The target was the sulfate transporter/antisigma-factor antagonist STAS from Hirschia.

Target sequence: MVEELATPQLEKIIQLESRLTGRAVDSLHLFLLEKSGTDDPILIDASEVTLIDTTAIQVLLSAEKECISREKQFQNNNMSSDFIGAMTTLGLANVVDRWRDGNV

Starting binder sequence: MKEIKKEFEKLFEKYKKMIKNVKNKEEAKKLLKLMAEEFVESSSFLFRMPEEERNDATYKLFRYFLEKSDELFNELLKKIS

Computed backbone of the complex, before any changes:
């Protein structure tokens, strides 16, 4: 299960694991599905990601789409260079720009 | 569930053929973006389902979709690298 970071800042940030493949993606997916059923914002920290496959990217994009449809905050503005590289390789540089700017 | 799986399989077969016919890196890059956009739309159905309608079968079907789509992405990426 992806662990939430507890901070005095009152917002729970979802820290992505360094290797987002296989079981790690399953855990992330289930956690995001639980969050989607609440009013809680989805706040992602991808700064430690060193390996990510398309399954994780699809899960994150699907979560963003759901947040937009429900007018919930989705944030993924702290991405590692490996994460950005994977997104760019998939032709999703526009999404990287959107997430970096904090516009969701 | 059988109907959704059939739609996923039609989608996979469509892109498998398109990947096979890619002639150069520029076509591969354009196809990669098209696949990414369409597969995200298809994968988002689980987020749209009411929580009470989600069960083990829907999760397994979604994992099947993600695994098959990942195979196609990797196949296409080989043509770019």

Every structure and every effect on binding described here was predicted by computation, and none was measured.

The first trial, D70Y, was predicted to impair binding. In the starting design, which served as the baseline, Asp70 on the binder's third helix hydrogen-bonded to target Thr54 and rested against Thr55, despite lying near the like charge of target Asp53. Tyrosine removed that repulsion, but the variant could not be placed reliably on the target. The large ring may have been a poor replacement for a short hydrogen-bonding group.

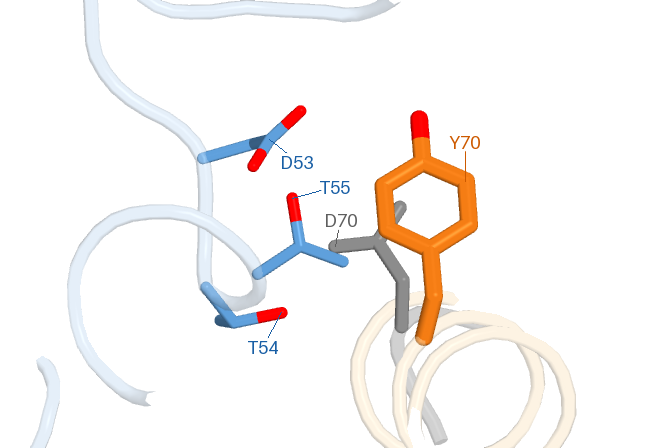
D70Y beside target Asp53, Thr54 and Thr55, with the old side chain in gray, the new one in orange and target residues in blue. Each close-up shows one of several predicted models, with close polar atoms joined by dashes; the description keeps to bonds found in a majority of the models.

With V40L, the modelled interaction got weaker. Val40, on the binder's second helix, had packed against target Leu61. Leucine is also hydrophobic but reaches farther and branches farther from the backbone. No dependable arrangement of the complex emerged, suggesting that shape mattered here.

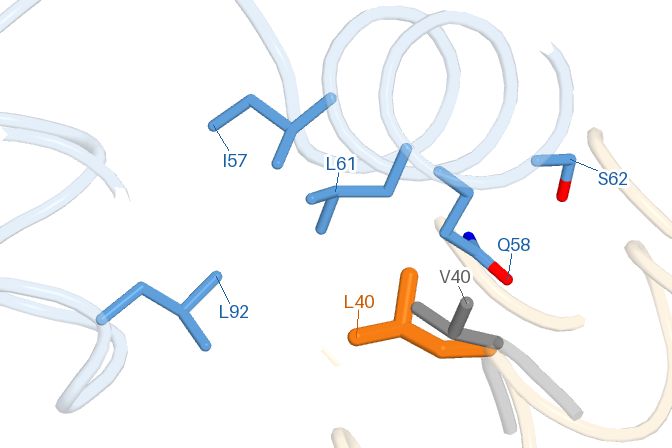
V40L with target Gln58, Leu61, Ser62 and Leu92.

The combination V40A+F47M+R63V+S69I ranked lower than the baseline and left the binder's position uncertain. Binder Phe47 had lain among target His29, Leu32, Leu33, Ser36, Ser62, Ala63 and Glu66, a broad surface suited to a flat ring. The variant also shortened Val40 and removed the groups behind two polar links, the salt bridge from binder Arg63 to target Asp26 and the hydrogen bond from binder Ser69 to target Gln58. Any of these could have contributed.

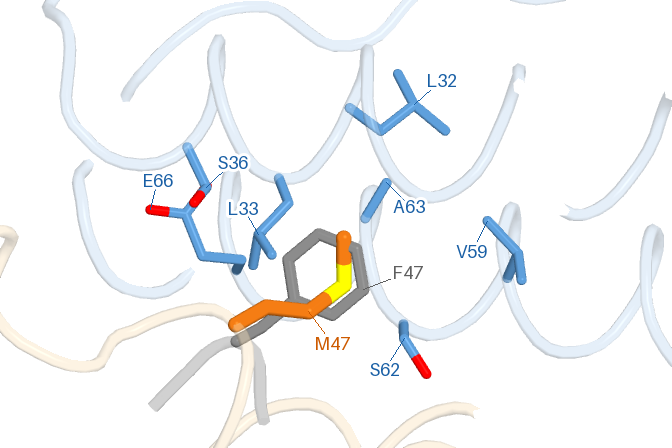
F47M among target Leu32, Leu33, Ser36, Ser62, Ala63 and Glu66.

V40T+S43L+F62G+F73I was predicted to impair binding. Binder Ser43 had hydrogen-bonded to target Ser62, which a leucine side chain cannot do. The binder also gave up the rings of Phe62, against target His29, and Phe73, against target Thr54 and Leu90, while position 40 became more polar. The resulting complex was too poorly defined to single out a cause.

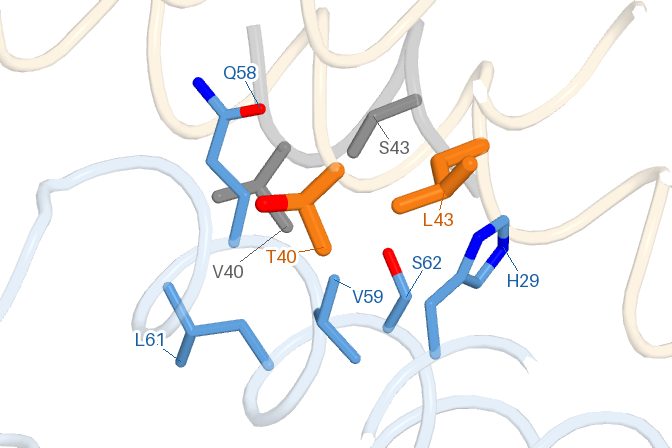
V40T and S43L near target Gln58, Leu61 and Ser62.

D70T weakened the modelled interaction, and the binder found no settled orientation. Threonine is small, uncharged and capable of hydrogen bonding, so it might seem a good neighbour for target Asp53. Its shorter reach, however, may have made it a poor substitute for aspartate opposite target Thr54.

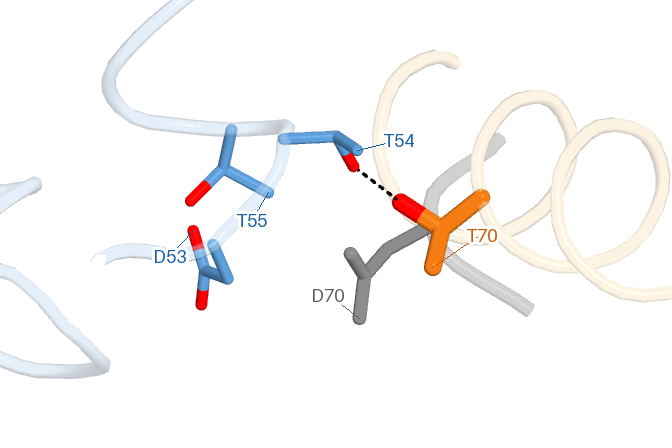
D70T alongside target Asp53, Thr54 and Thr55.

L66F ranked lower. Leu66, on the binder's third helix, had fitted against target Thr55 and Gln58. The variant gave no trustworthy contacts to inspect, but a rigid aromatic ring may have been too bulky for that space.

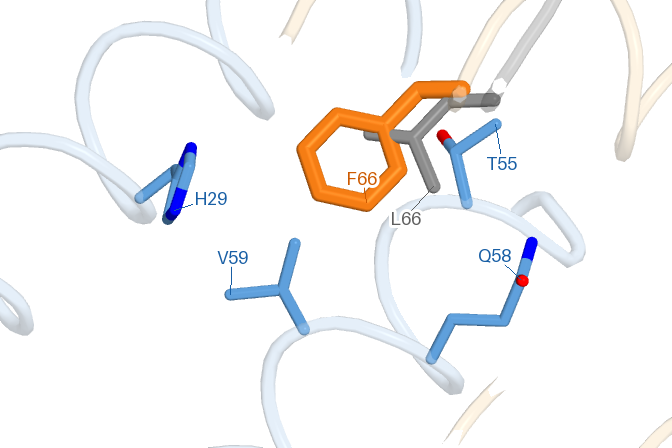
L66F with target His29, Thr55, Gln58 and Val59.

For V40M+E41H+S44T+F73L, predicted binding was impaired and the docking was uncertain. Binder Glu41 had formed a salt bridge with target Lys65, for which histidine offers no negative charge. The other substitutions lengthened the side chain facing target Leu61, enlarged one that had grazed target Ser62 and Lys65, and removed the ring beside target Leu90. Their effects could not be separated.

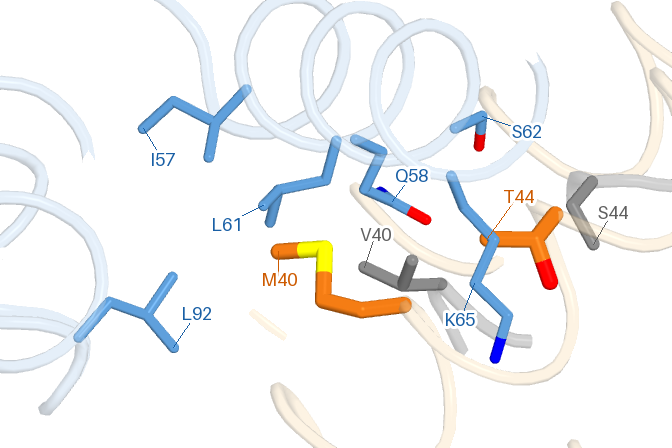
V40M and S44T near target Leu61, Ser62 and Lys65.

E41I+R54K+R63Y+D70G made the modelled interaction much weaker. It removed the binder's charged partners for both target Lys65 and Asp26, along with the side chain that bonded to target Thr54. Arg54, in a binder loop, had only brushed target Leu33 and Ser36. No reliable complex was obtained, plausibly because several polar anchors went at once.

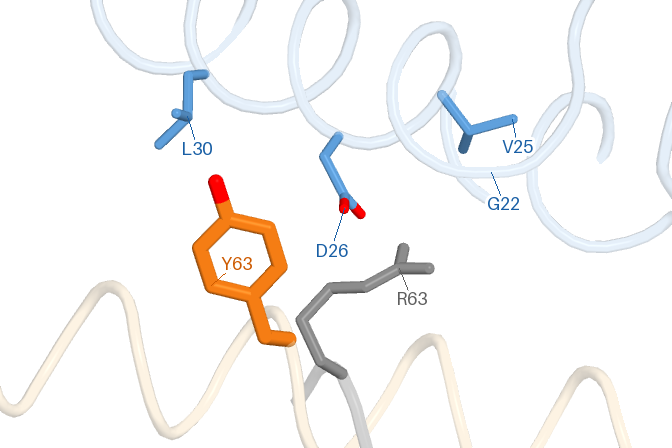
R63Y with target Gly22, Val25, Asp26 and Leu30.

E51A left the ranking essentially unchanged, and the baseline was retained. Neither glutamate nor alanine at this binder loop position made persistent contact with the target, so the charge appeared dispensable.

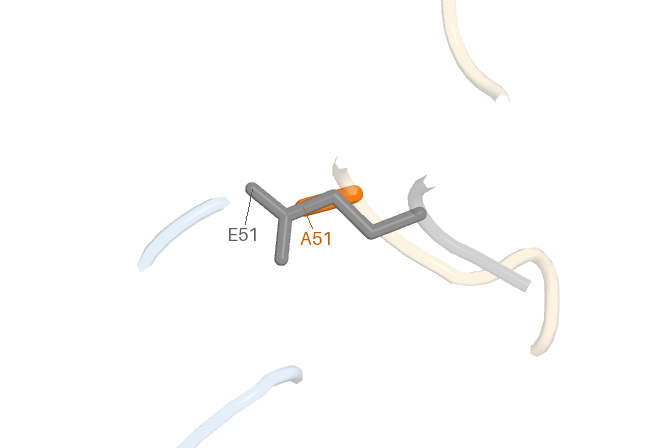
E51A, with no target residue close enough to be drawn.

S44I+L46Y+F47S+Y59F was predicted to impair binding, with no well-defined placement of the binder. Serine could hardly cover the surface that binder Phe47 had occupied. However, the variant also enlarged binder Ser44, replaced Leu46 against target Leu33, and took the hydroxyl from Tyr59 beside target Leu30 and Leu33, so the missing ring was only one possible cause.

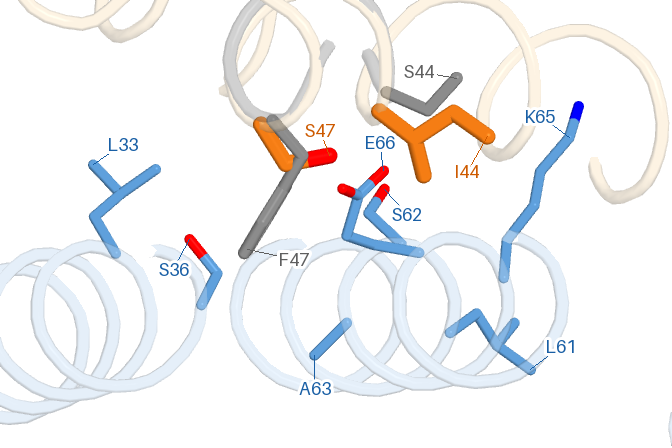
F47S and S44I, laid onto the earlier design's pose, with target Leu33, Ser36, Ser62, Lys65 and Glu66.

With R63N, the design ranked lower and its position on the target became doubtful. Asparagine is polar, but it has neither the length nor the positive charge that let binder Arg63 pair with target Asp26. Made alone, this substitution suggested that the salt bridge was valuable.

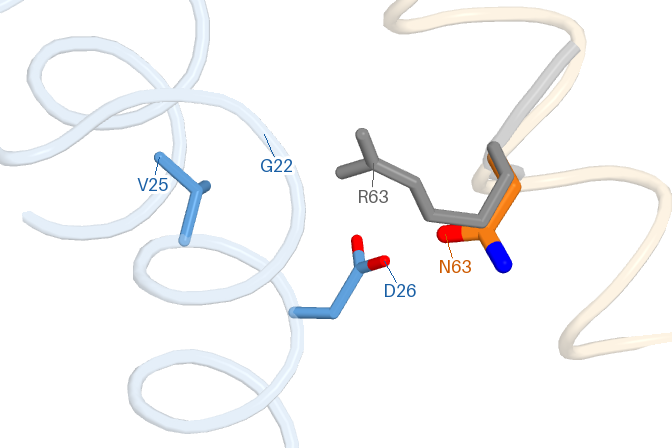
R63N near target Gly22, Val25 and Asp26.

L32Y weakened the modelled interaction. Leu32, on the binder's second helix, had made a hydrophobic contact with target Leu90. The larger, hydroxyl-bearing ring may have fitted less well, although the predicted complex was too uncertain to show how.

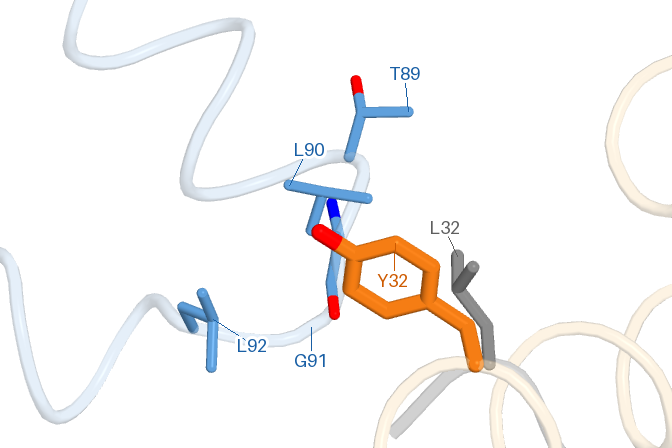
L32Y, laid onto the earlier design's pose, with target Thr89, Leu90, Gly91 and Leu92.

R48A was predicted to improve binding greatly and became the new baseline. Arg48, at the end of the binder's second helix, had scarcely reached target Glu66 despite their opposite charges, whereas alanine packed against it. Binder Ser44 gained contact with target Lys65, binder Tyr59 met target His29, and binder Asp70 added a hydrogen bond to the backbone of target Thr54. Binder Phe47 lost contact with target Ser36. Removing a long, flexible side chain may have let the helices seat better.

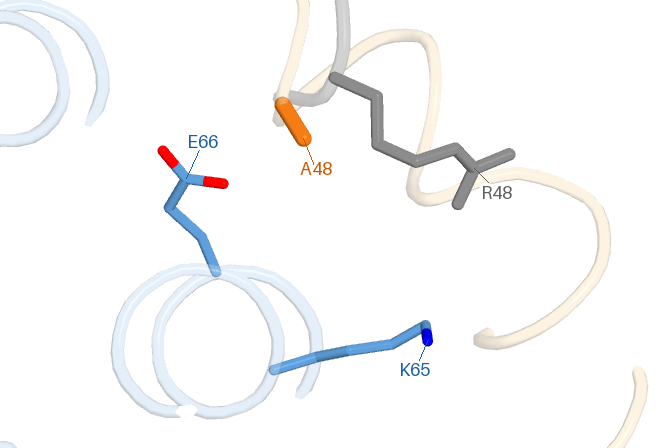
R48A beside target Lys65 and Glu66.

V40I+A48N+D70T+F73T ranked far below this baseline. On the binder, Ile40 kept target Leu61 but exchanged Gln58 for Leu92, and Asn48 only skimmed target Glu66. Thr70 lay against target Asp53 without the hydrogen bonds to Thr54, and Thr73 no longer reached target Leu90. Binder Ala36 and Tyr59 also lost target Leu92 and His29, respectively. New hydrogen bonds from binder Ser43 to target Ser62 and from the binder's Leu46 backbone to target His29 evidently did not compensate. The result agreed with the earlier D70T trial, but could not be assigned to that substitution alone.

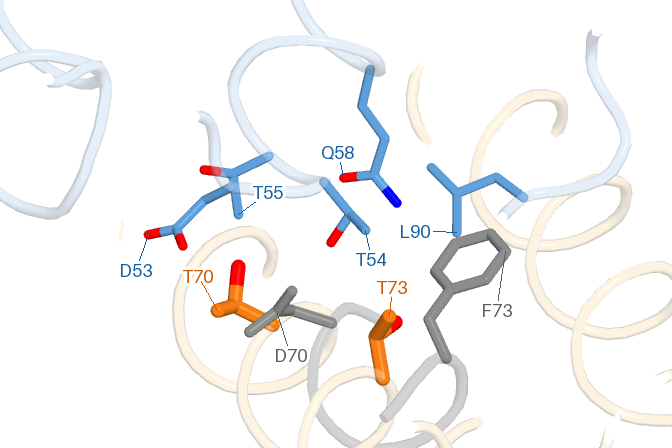
D70T and F73T with target Asp53, Thr54, Thr55 and Leu90.

F39M had no appreciable effect on the modelled interaction and was not adopted. Both side chains at this position on the binder's second helix made only glancing contact with target Gln58, so the ring probably contributed little there.

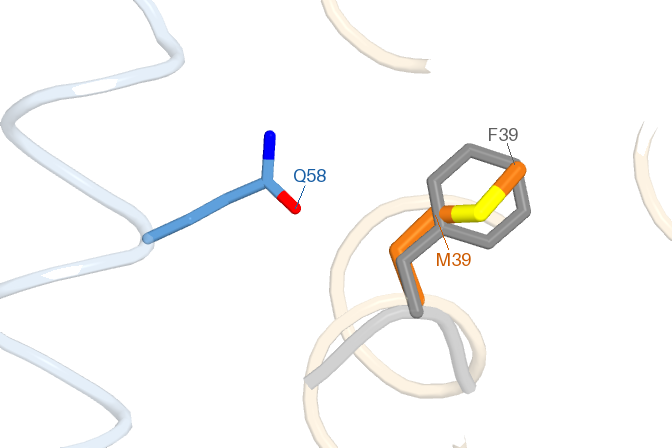
F39M near target Gln58.

Y15F ranked about level with the baseline, which was kept. The position lay on the binder's first helix and had no lasting target contact with either residue. The hydrogen bond from binder Asp70 to the backbone of target Thr54 disappeared without evident cost.

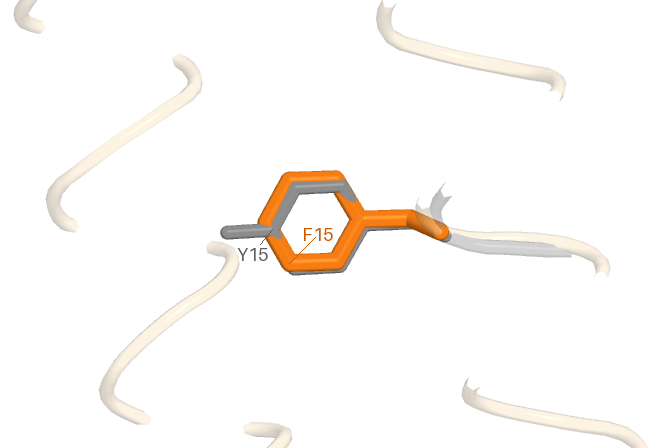
Y15F, with no target residue near enough to appear.

With A36V+V40T+Y59W+F62E, the modelled interaction got stronger, and all four substitutions were carried forward. Binder Val36 presented a larger hydrophobic group to target Leu92. Thr40, similar in shape to valine, kept target Leu61, lost the packing against Gln58 and made a backbone hydrogen bond with target Ser62. The broader ring of Trp59 reached target Asp26 as well as His29, Leu30 and Leu33, and Glu62 added a hydrogen bond to target His29.

Elsewhere, binder Leu46 and Phe47 regained target Leu33 and Ser36, respectively. Contacts were lost between binder Ser44 and target Lys65, binder Phe73 and target Leu90, and binder Asp70 and the target's Thr54 backbone. No single substitution could be credited, and V40T had previously appeared in a lower-ranking combination.

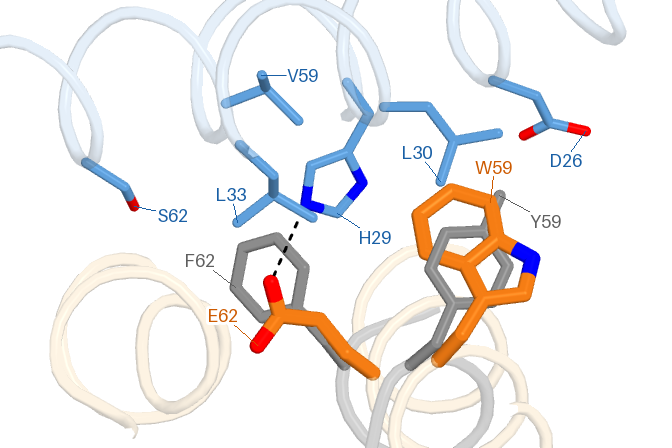
Y59W and F62E with target Asp26, His29, Leu30 and Leu33.

E62Q was predicted to improve binding and joined the baseline. Binder Gln62 still packed against target His29 but lacked glutamate's hydrogen bond. Neighbouring binder Arg63 gained packing against the same histidine, while binder Arg54 lost a hydrogen bond to the backbone of target Leu33. The contacts did not clearly explain the gain, though a neutral amide may have been easier to accommodate than a charge at the interface.

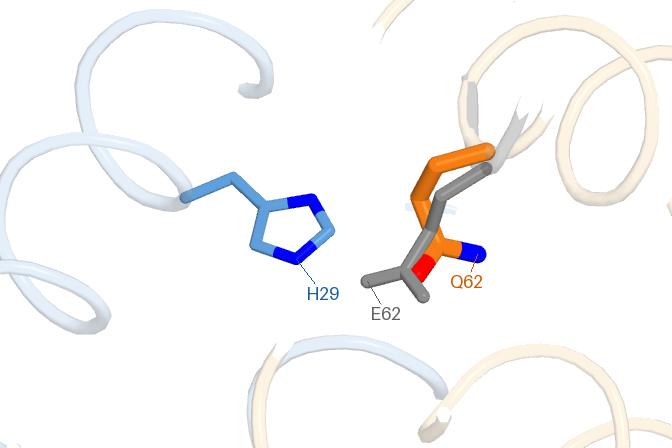
E62Q beside target His29.

R54K ranked far lower and was discarded. In this baseline, Arg54 in the binder's loop packed against target Leu33, whereas lysine only grazed Leu33 and Ser36. Binder Arg63 also lost its packing and hydrogen bond with target His29. Since the charge was conserved, arginine's longer reach and flat guanidinium group were probably what mattered.

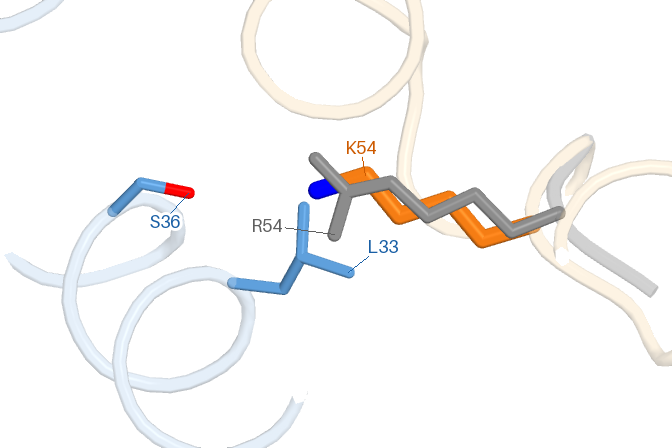
R54K with target Leu33 and Ser36.

The best design was therefore the one obtained with E62Q, carrying A36V+V40T+R48A+Y59W+F62Q relative to the start. It ranked far higher than the starting design, and its interface was predicted with confidence.

Final binder sequence: MKEIKKEFEKLFEKYKKMIKNVKNKEEAKKLLKLMVEEFTESSSFLFAMPEEERNDATWKLQRYFLEKSDELFNELLKKIS

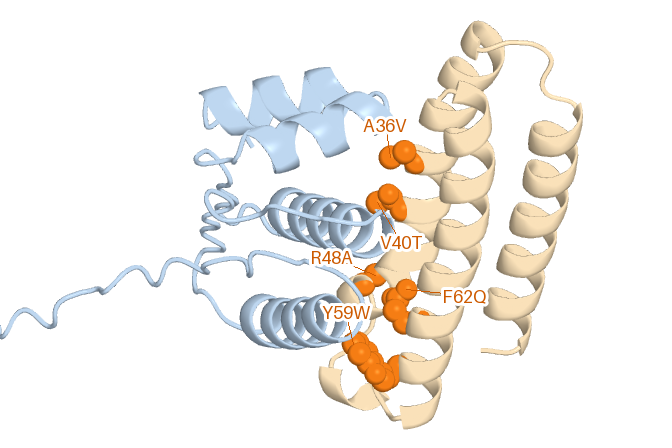
The final complex, with the target in pale blue, the binder in pale orange and side chains that differ from the start as orange spheres.

Overall, the predictions favored a binder that covered the target's His29 and Leu33 region using Phe47, Leu46, Trp59 and a neutral Gln62, and met target Leu61, Leu90 and Leu92 with modest side chains, namely Thr40, Leu32, Leu77 and Val36. Single substitutions gave the clearest guidance on the binder. They favored a small alanine at 48, arginine at 54 against target Leu33, arginine at 63 opposite target Asp26, and aspartate at 70 opposite target Thr54, even with a like charge nearby. The preferences at binder positions 36, 47, 59 and 73, including Phe73 against target Thr54, rested only on combined substitutions, as did the value of pairing Glu41 with target Lys65 and Ser69 with target Gln58.

The predictions disfavored aromatic rings in place of binder Leu32, Leu66 or Asp70, leucine at 40, threonine at 70, and the replacement of either interface arginine by lysine at 54 or asparagine at 63. The substitutions tried at binder positions 15, 39 and 51, away from the main contacts, made little difference.